# Designing a minibinder against ENY2

The target is the transcription and mRNA export factor ENY2.

Target sequence: MADYGSDKKSRDNQMRSAINQQLVETGEREKLKELLRVRLAECGWRDQLKQLCKEIVRERGLEHVSVDDLVQDITPKARQLVPDTVKKELLQKIRNFLAQQANV

Starting binder: MEEREEREERRRRIREVIRKMKEAFEAAESEGGGDGFFSFLVAAIIAEVFLEESGLSFAEVYEEADGEDAEVVWPLLKLYLLFEED

In silico complex, binder last:
């Protein structure tokens, strides 16, 4: 039972895990988290998402709203509300970080 | 007597909000595996909305949180406070 596709996914997962580990060990993940938080606060993302959440909670009622459904409904919209400029900035910093690690 | 019943009802509401906050973070972690911090931010906003819609303040929830709840609620509310740093 040779599963080439499964091997590729396993190696991709191992690479992602290794990159995440480097980000954590160097403190770069904490810098990226702070950058994301600041940029989202600056662009009004928090307020937009809060308003969306409030509308859903008020429509269904606080006692009737399902947490799982709310998270599933909100999370894709939260990703869409992130400005492309924020996404590009984060990606650029990750690319720069990885380039610096490769020169070591 | 009535004050005692109102205090007990308020505590029940606070614990319900804490429970929903915990559920939101658990659901977000389950969904966001590789994007844990982003999912954490989403869950914090959902928890903030539950807090606001219930008519409770951060201080009320913080005072009512105990041992195990504090270990779950405290990091969530710390992130909530970071959004309020303006």
């Amino acid at each position: 039972m040779a599963d080439y596709g499964s091997d590729k996914k396993s190696r991709d997962n191992q690479m992602r895990s290794a990159i995440n580990q480097q980000l954590v060990e160097t403190g770069e993940r904490e810098k990226l988290k702070e950058l994301l938080r600041v940029r989202l606060a600056e662009c009004g993302w928090r307020d937009q998402l809060k308003q969306l959440c409030k509308e859903i909670v008020r429509e269904r009622g606080l006692e009737h709203v399902s947490v799982d459904d709310l998270v599933q409904d909100i999370t894709p919209k939260a990703r869409q509300l992130v400005p492309d400029t924020v996404k590009k900035e984060l990606l650029q910093k990750i690319r720069n970080f990885l380039a610096q690690q490769a020169n070591v | 007597m009535e004050e005692r019943e109102e205090r007990e009802e308020r505590r029940r509401r606070i614990r319900e909000v804490i429970r929903k906050m915990k559920e939101a973070f658990e659901a977000a972690e389950s969904e966001g595996g590789g994007d844990g911090f982003f999912s954490f931010l989403v869950a914090a906003i959902i928890a903030e909305v539950f807090l606001e819609e219930s008519g409770l303040s951060f201080a009320e929830v913080y005072e009512e949180a105990d041992g195990e709840d504090a270990e779950v609620v405290w990091p969530l509310l710390k992130l909530y406070l970071l959004f309020e740093e303006d």

Nothing here is measured in a lab: the structures are computed, and each effect is judged by how a prediction model rates the interface.

## The aromatic side chains and their neighbours

Round 1. What does F38R+F50W+F83E+E85D do to the starting binder?

Result: The predicted effect is negative, so the start remains the running best. Binder Phe38 originally lies against target Trp45, Ala78, Arg79 and Val82, Phe50 against target Leu62, Val65, Val67 and Leu70, and Phe83 against target Arg37 and Arg46. The variant cannot be placed reliably. Swapping two rings for charges and enlarging a third plausibly spoils the packing, but no single edit can be blamed.

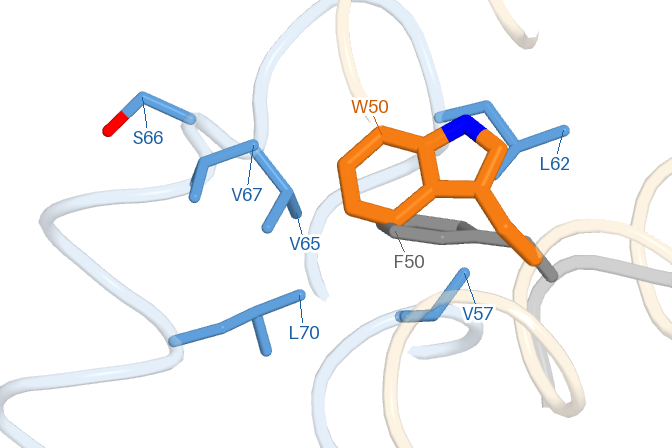
F50W near target Leu62, Val65, Val67 and Leu70, with the old side chain gray, the new one orange and target residues blue. Here and below, any dashes link polar atoms that lie close in one sampled model; a bond that most other predictions lack is treated as absent in the text.

Round 2. How does F37T fare alone?

Result: It scores level with the running best and is not kept. Binder Phe37 touches target Lys33 and Leu36, while the smaller threonine reaches only Lys33. Elsewhere, binder Lys20 gains a hydrogen bond to the backbone of target Leu62. This particular ring appears dispensable.

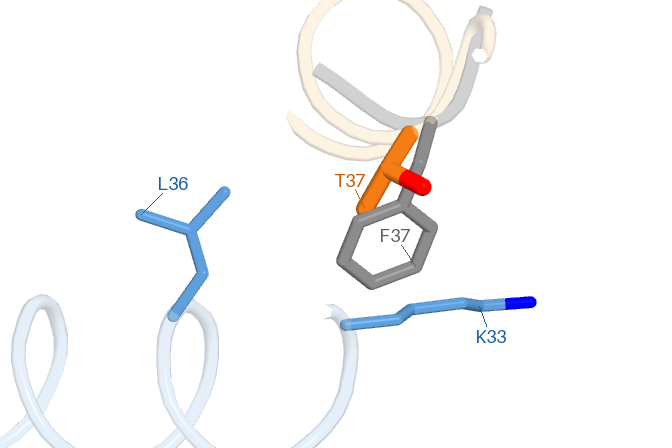
F37T beside target Lys33 and Leu36.

Round 3. What follows from E23Q+F37W+I46E+E84G?

Result: The variant is predicted to bind more weakly and is dropped. Its position on the target is uncertain. Binder Glu23 and Glu84 only graze the target beforehand, whereas Ile46 rests on target Leu70 and Val71. Burying a carboxylate against such nonpolar side chains is costly, which makes I46E a suspect, though an unproven one.

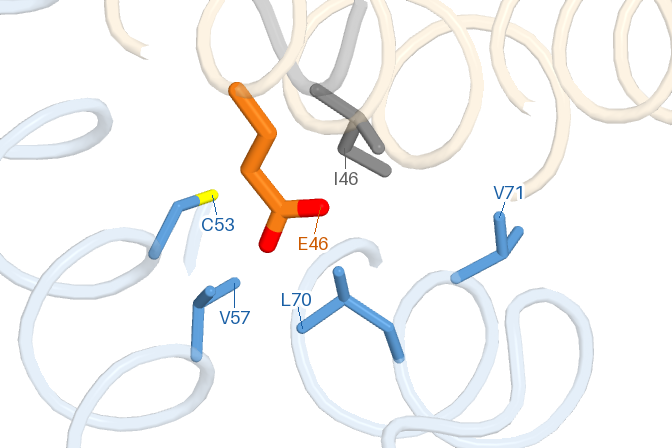
I46E laid onto the earlier pose, near target Cys53, Val57, Leu70 and Val71.

Round 4. Where does A24G+F38S+F83M+E84K land?

Result: It scores below the running best, which stays. No dependable complex emerges, so only the old contacts offer clues. Serine is probably too small and polar to replace binder Phe38 against target Trp45, Ala78 and Val82. Glycine may also loosen the binder's first helix, and the new lysine could repel target Arg46.

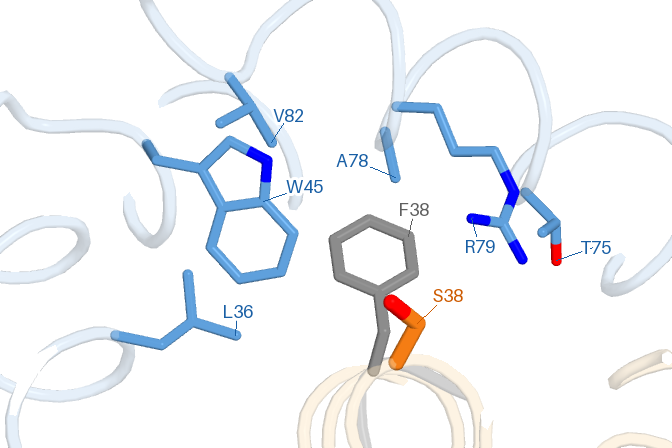
F38S laid onto the earlier pose, near target Trp45, Ala78, Arg79 and Val82.

Round 5. What about F37D+V49Y+F50W+E53D?

Result: Weaker binding is predicted, and the edits are discarded. In the running best, binder Val49 fits against target Lys50, Cys53 and Lys54, next to binder Phe50, and binder Glu53 forms a salt bridge with target Arg58. Larger rings at 49 and 50 may crowd each other, and aspartate may fall short of the arginine. Without a reliable placement, both remain guesses.

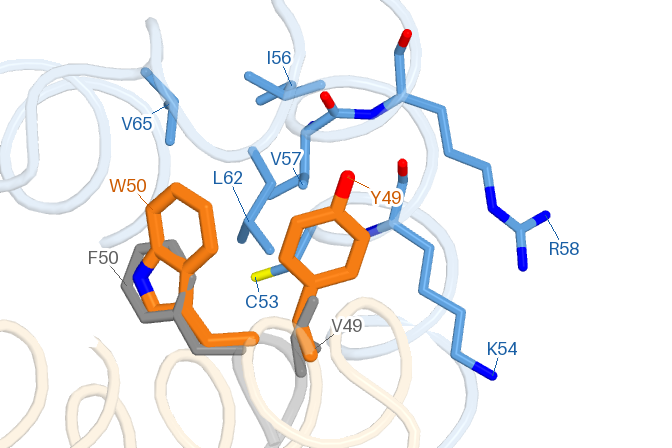
V49Y+F50W laid onto the earlier pose, near target Cys53, Lys54, Val57 and Leu62.

Round 6. How does the binder respond to E23A+L41I+E52R+F83L?

Result: The predicted effect is negative, leaving the start in place. Binder Glu52 ordinarily pairs with target Lys50 and Lys54, so arginine there would be expected to turn attraction into repulsion. The edits also reshape binder Leu41, which meets target Leu36, and remove the Phe83 ring from beside target Arg37 and Arg46. The new complex is too uncertain to show what matters most.

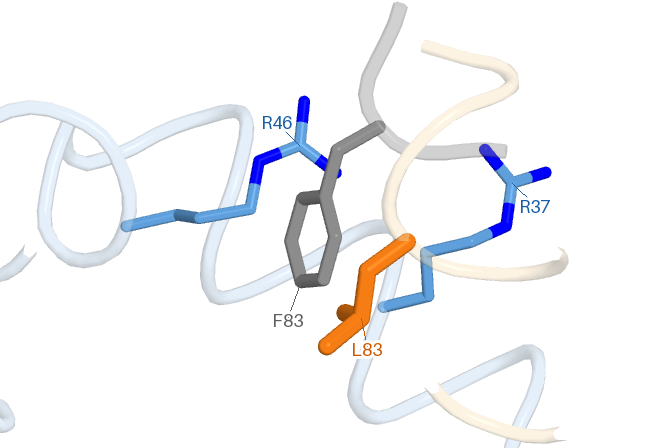
F83L beside target Arg37 and Arg46.

## The first helix and the central helix

Round 7. What happens with the charge reversal E23R?

Result: The design is predicted to bind more tightly and becomes the running best. Binder Glu23 only brushes target Val67, but arginine lies against it and forms a salt bridge with target Asp68. Binder Lys20 also gains a hydrogen bond to the backbone of target Leu62, while binder Leu41 leaves target Leu36. This lone edit earns the credit, probably because it puts a positive charge beside an acidic target residue.

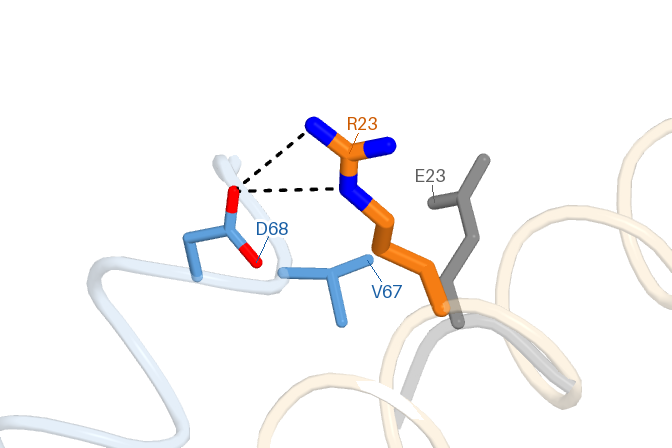
E23R beside target Val67 and Asp68.

Round 8. With Arg23 in place, what does A24L+I45V do?

Result: It scores above the running best, and both edits carry forward. Binder Leu24 settles against target Val67, which alanine hardly reaches. Binder Val45 keeps target Trp45, Leu49 and Lys50 but gives up Arg46. Meanwhile, binder Asp86 gains a salt bridge with target Arg37, and binder Phe50 loses target Val65. Fuller coverage of Val67 could explain the gain, though neither edit is tested alone.

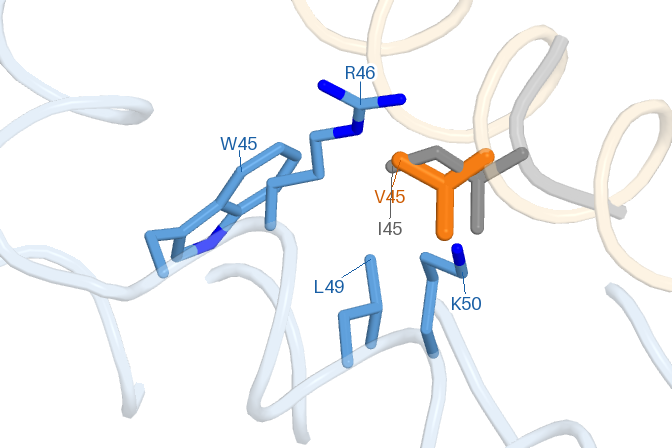
I45V among target Trp45, Arg46, Leu49 and Lys50.

## Around target Trp45

Round 9. What comes of E48D+F83W?

Result: The prediction is essentially unchanged, and the pair is set aside. Binder Glu48 bridges to target Arg46 and Lys50, while the shorter aspartate holds only Lys50. Binder Trp83 keeps target Arg37 and Arg46 and trades Ala41 for Trp45, but its backbone no longer hydrogen-bonds to Arg46. The changes may cancel, or each may matter little.

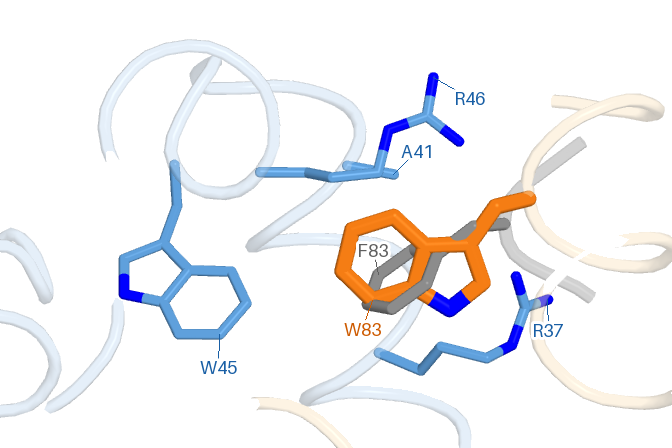
F83W among target Arg37, Ala41, Trp45 and Arg46.

Round 10. How does V42I compare?

Result: It scores about the same as the running best, which keeps its valine. Both binder side chains touch target Trp45 and Leu49, and isoleucine's extra carbon extends the contact to target Thr75 and Ala78. Touching more of the target does not guarantee tighter predicted binding.

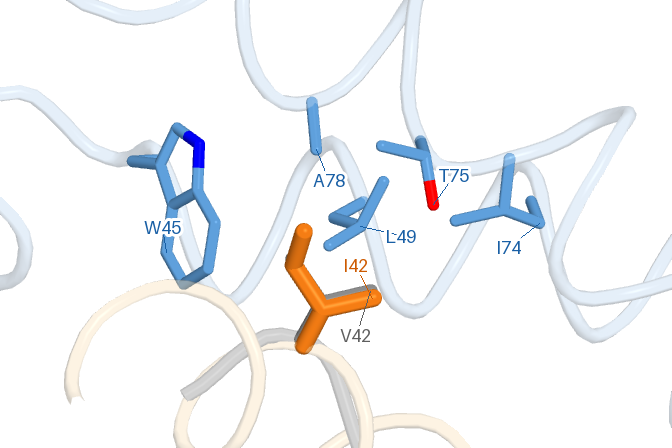
V42I among target Trp45, Leu49, Ile74, Thr75 and Ala78.

Round 11. And what of A27R+V42I+L51A+D86Q?

Result: The predicted effect is positive, and all four edits join the running best. Binder Ala27 merely skims target Val71, whereas arginine rests on Val71 and Asp68 and forms a salt bridge with the latter. Binder Ile42 again reaches target Thr75 and Ala78, position 51 makes no lasting contact either way, and Gln86 releases target Arg37 and Ala41. Binder Phe83 gains target Trp45 but loses its hydrogen bond to Arg46. Since V42I alone is neutral, the gain seems to need at least one other edit, with A27R a plausible contributor.

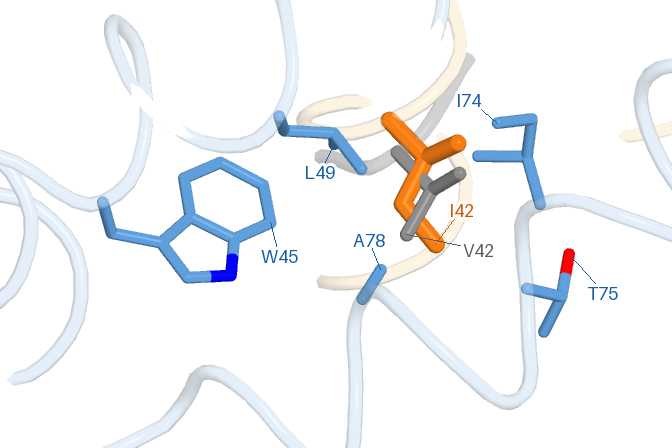
V42I with target Trp45, Leu49, Thr75 and Ala78 around it.

## The two ends, near target Val67 and Arg46

Round 12. What is the effect of K20W+G33W?

Result: The variant scores far below the running best and is rejected. Binder Lys20 contacts target Val67, and tryptophan spreads further, onto Val65, Ser66 and Leu70. Binder Phe50, however, loses target Val67 and Leu70, suggesting that the new ring displaces it. Binder Trp33 only grazes target Thr75 and Arg79, and replacing a loop glycine may add strain of its own.

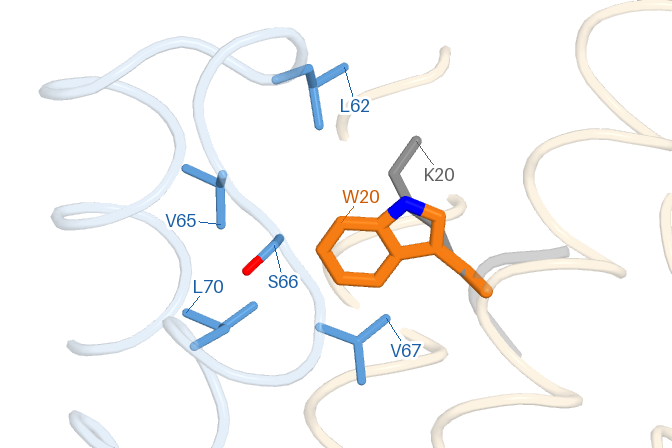
K20W near target Val65, Ser66, Val67 and Leu70.

Round 13. What does K20L do at the same position?

Result: Binding is predicted to be weaker, so lysine stays. Binder Leu20 keeps target Val67 and adds Leu62, while binder Glu53 loses its contact with that leucine. Lysine's flexibility and charged tip may suit this spot better than a bulky nonpolar group, but the contacts do not settle the matter.

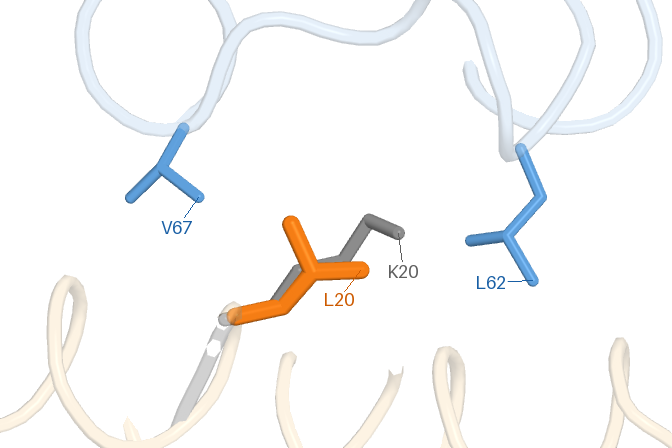
K20L beside target Leu62 and Val67.

Round 14. How does L24I+E48L+F50L+F83Q turn out?

Result: The predicted effect is strongly negative, and nothing is kept. Binder Ile24 still meets target Val67, but Leu48 forfeits the salt bridges to target Arg46 and Lys50. Binder Leu50 retains target Leu70 while losing Leu62, Val65 and Val67. Binder Gln83 retains target Arg46 while losing Arg37, Leu40, Ala41 and Trp45. Thinner packing at both ends and lost charge pairing probably share the blame.

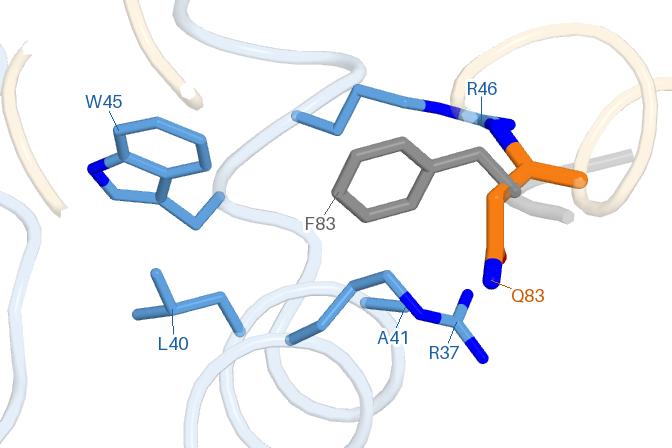
F83Q among target Arg37, Leu40, Ala41, Trp45 and Arg46.

Round 15. What should we expect from E84D?

Result: It scores above the running best and takes its place. Either acid at binder position 84 forms a salt bridge with target Arg46, so the visible differences lie elsewhere. Binder Tyr80 gains hydrogen bonds to target Lys50 and, through its backbone, Arg46, and binder Ile46 reaches target Ile74. Binder Glu48 loses its bridge to target Arg46, and binder Leu41 loses target Leu36. The shorter acid may let the binder's fourth helix seat more favorably.

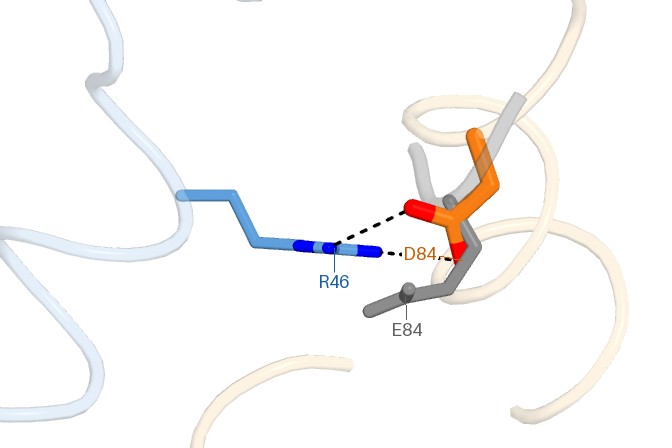
E84D beside target Arg46.

Round 16. Where does K20L+S39M leave the design?

Result: It is predicted to bind much more weakly, and the running best stands. Binder Leu20 still touches target Val67, and Met39 brushes target Val71 and Thr75, where serine has no stable contact. Binder Phe50 loses target Val67, binder Ile46 loses target Ile74, and binder Arg27 no longer lies against target Asp68, although the bridge from binder Glu48 to target Arg46 returns. K20L is already unfavorable alone. Methionine may deepen the loss, but the background now includes Asp84, so the comparison is imperfect.

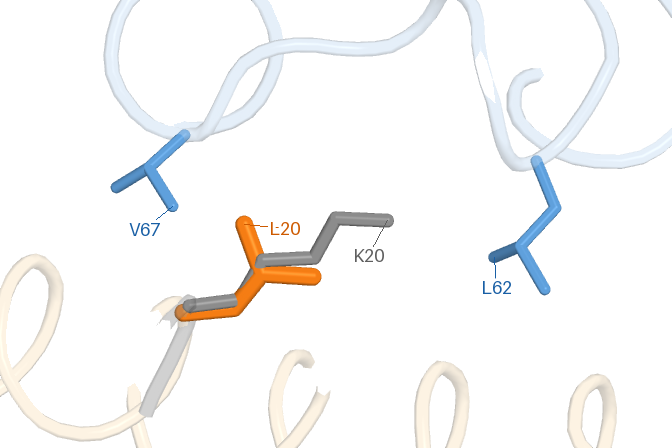
K20L with target Leu62 and Val67 nearby.

## The whole interface

The overall best is the design from round 15, which carries E23R+A24L+A27R+V42I+I45V+L51A+E84D+D86Q. It scores far above the start, and its interface is predicted with confidence.

Final binder: MEEREEREERRRRIREVIRKMKRLFERAESEGGGDGFFSFLIAAVIAEVFAEESGLSFAEVYEEADGEDAEVVWPLLKLYLLFDEQ

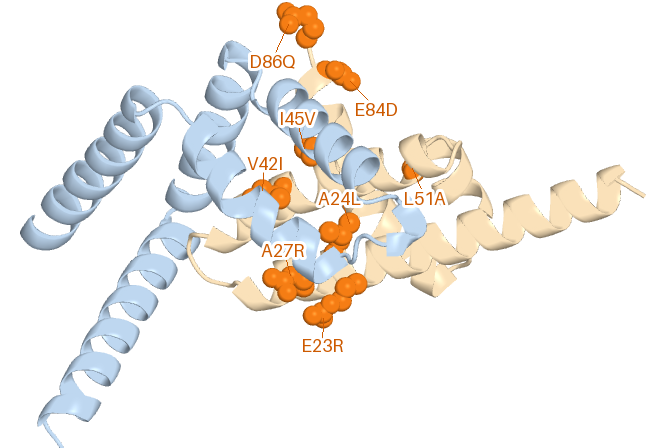
The final complex, with the target pale blue, the binder pale orange and side chains that differ from the start as orange spheres.

What does ENY2 want from a binder? The predictions favor a nonpolar face on the central helix. Binder Phe38, Leu41 and Ile42 gather around target Trp45, binder Val45 and Val49 line the middle, and binder Ile46 and Phe50 cover the patch around target Leu70. From the fourth helix, binder Phe83 adds a ring against target Leu40, Ala41, Trp45 and Arg46. Tryptophan appears tolerated there, as does threonine at binder position 37.

Around this core, the predictions favor complementary charges. Arginine at binder position 23 has the clearest support, and it shares target Asp68 with binder Arg27, while binder Lys20 and Leu24 cover target Val67. The target's basic stretch of Arg46, Lys50, Lys54 and Arg58 is met by acids at binder positions 48, 52, 53 and 84, with aspartate preferred over glutamate at 84.

The predictions argue against replacing binder Lys20 with leucine, and probably with tryptophan. They also disfavor designs that put polar or charged residues at binder positions 38, 46 or 83, resize Phe50, or reverse the charge at 52, though those warnings come only from combined edits. Added bulk seems least welcome where it disturbs packing that is already in place.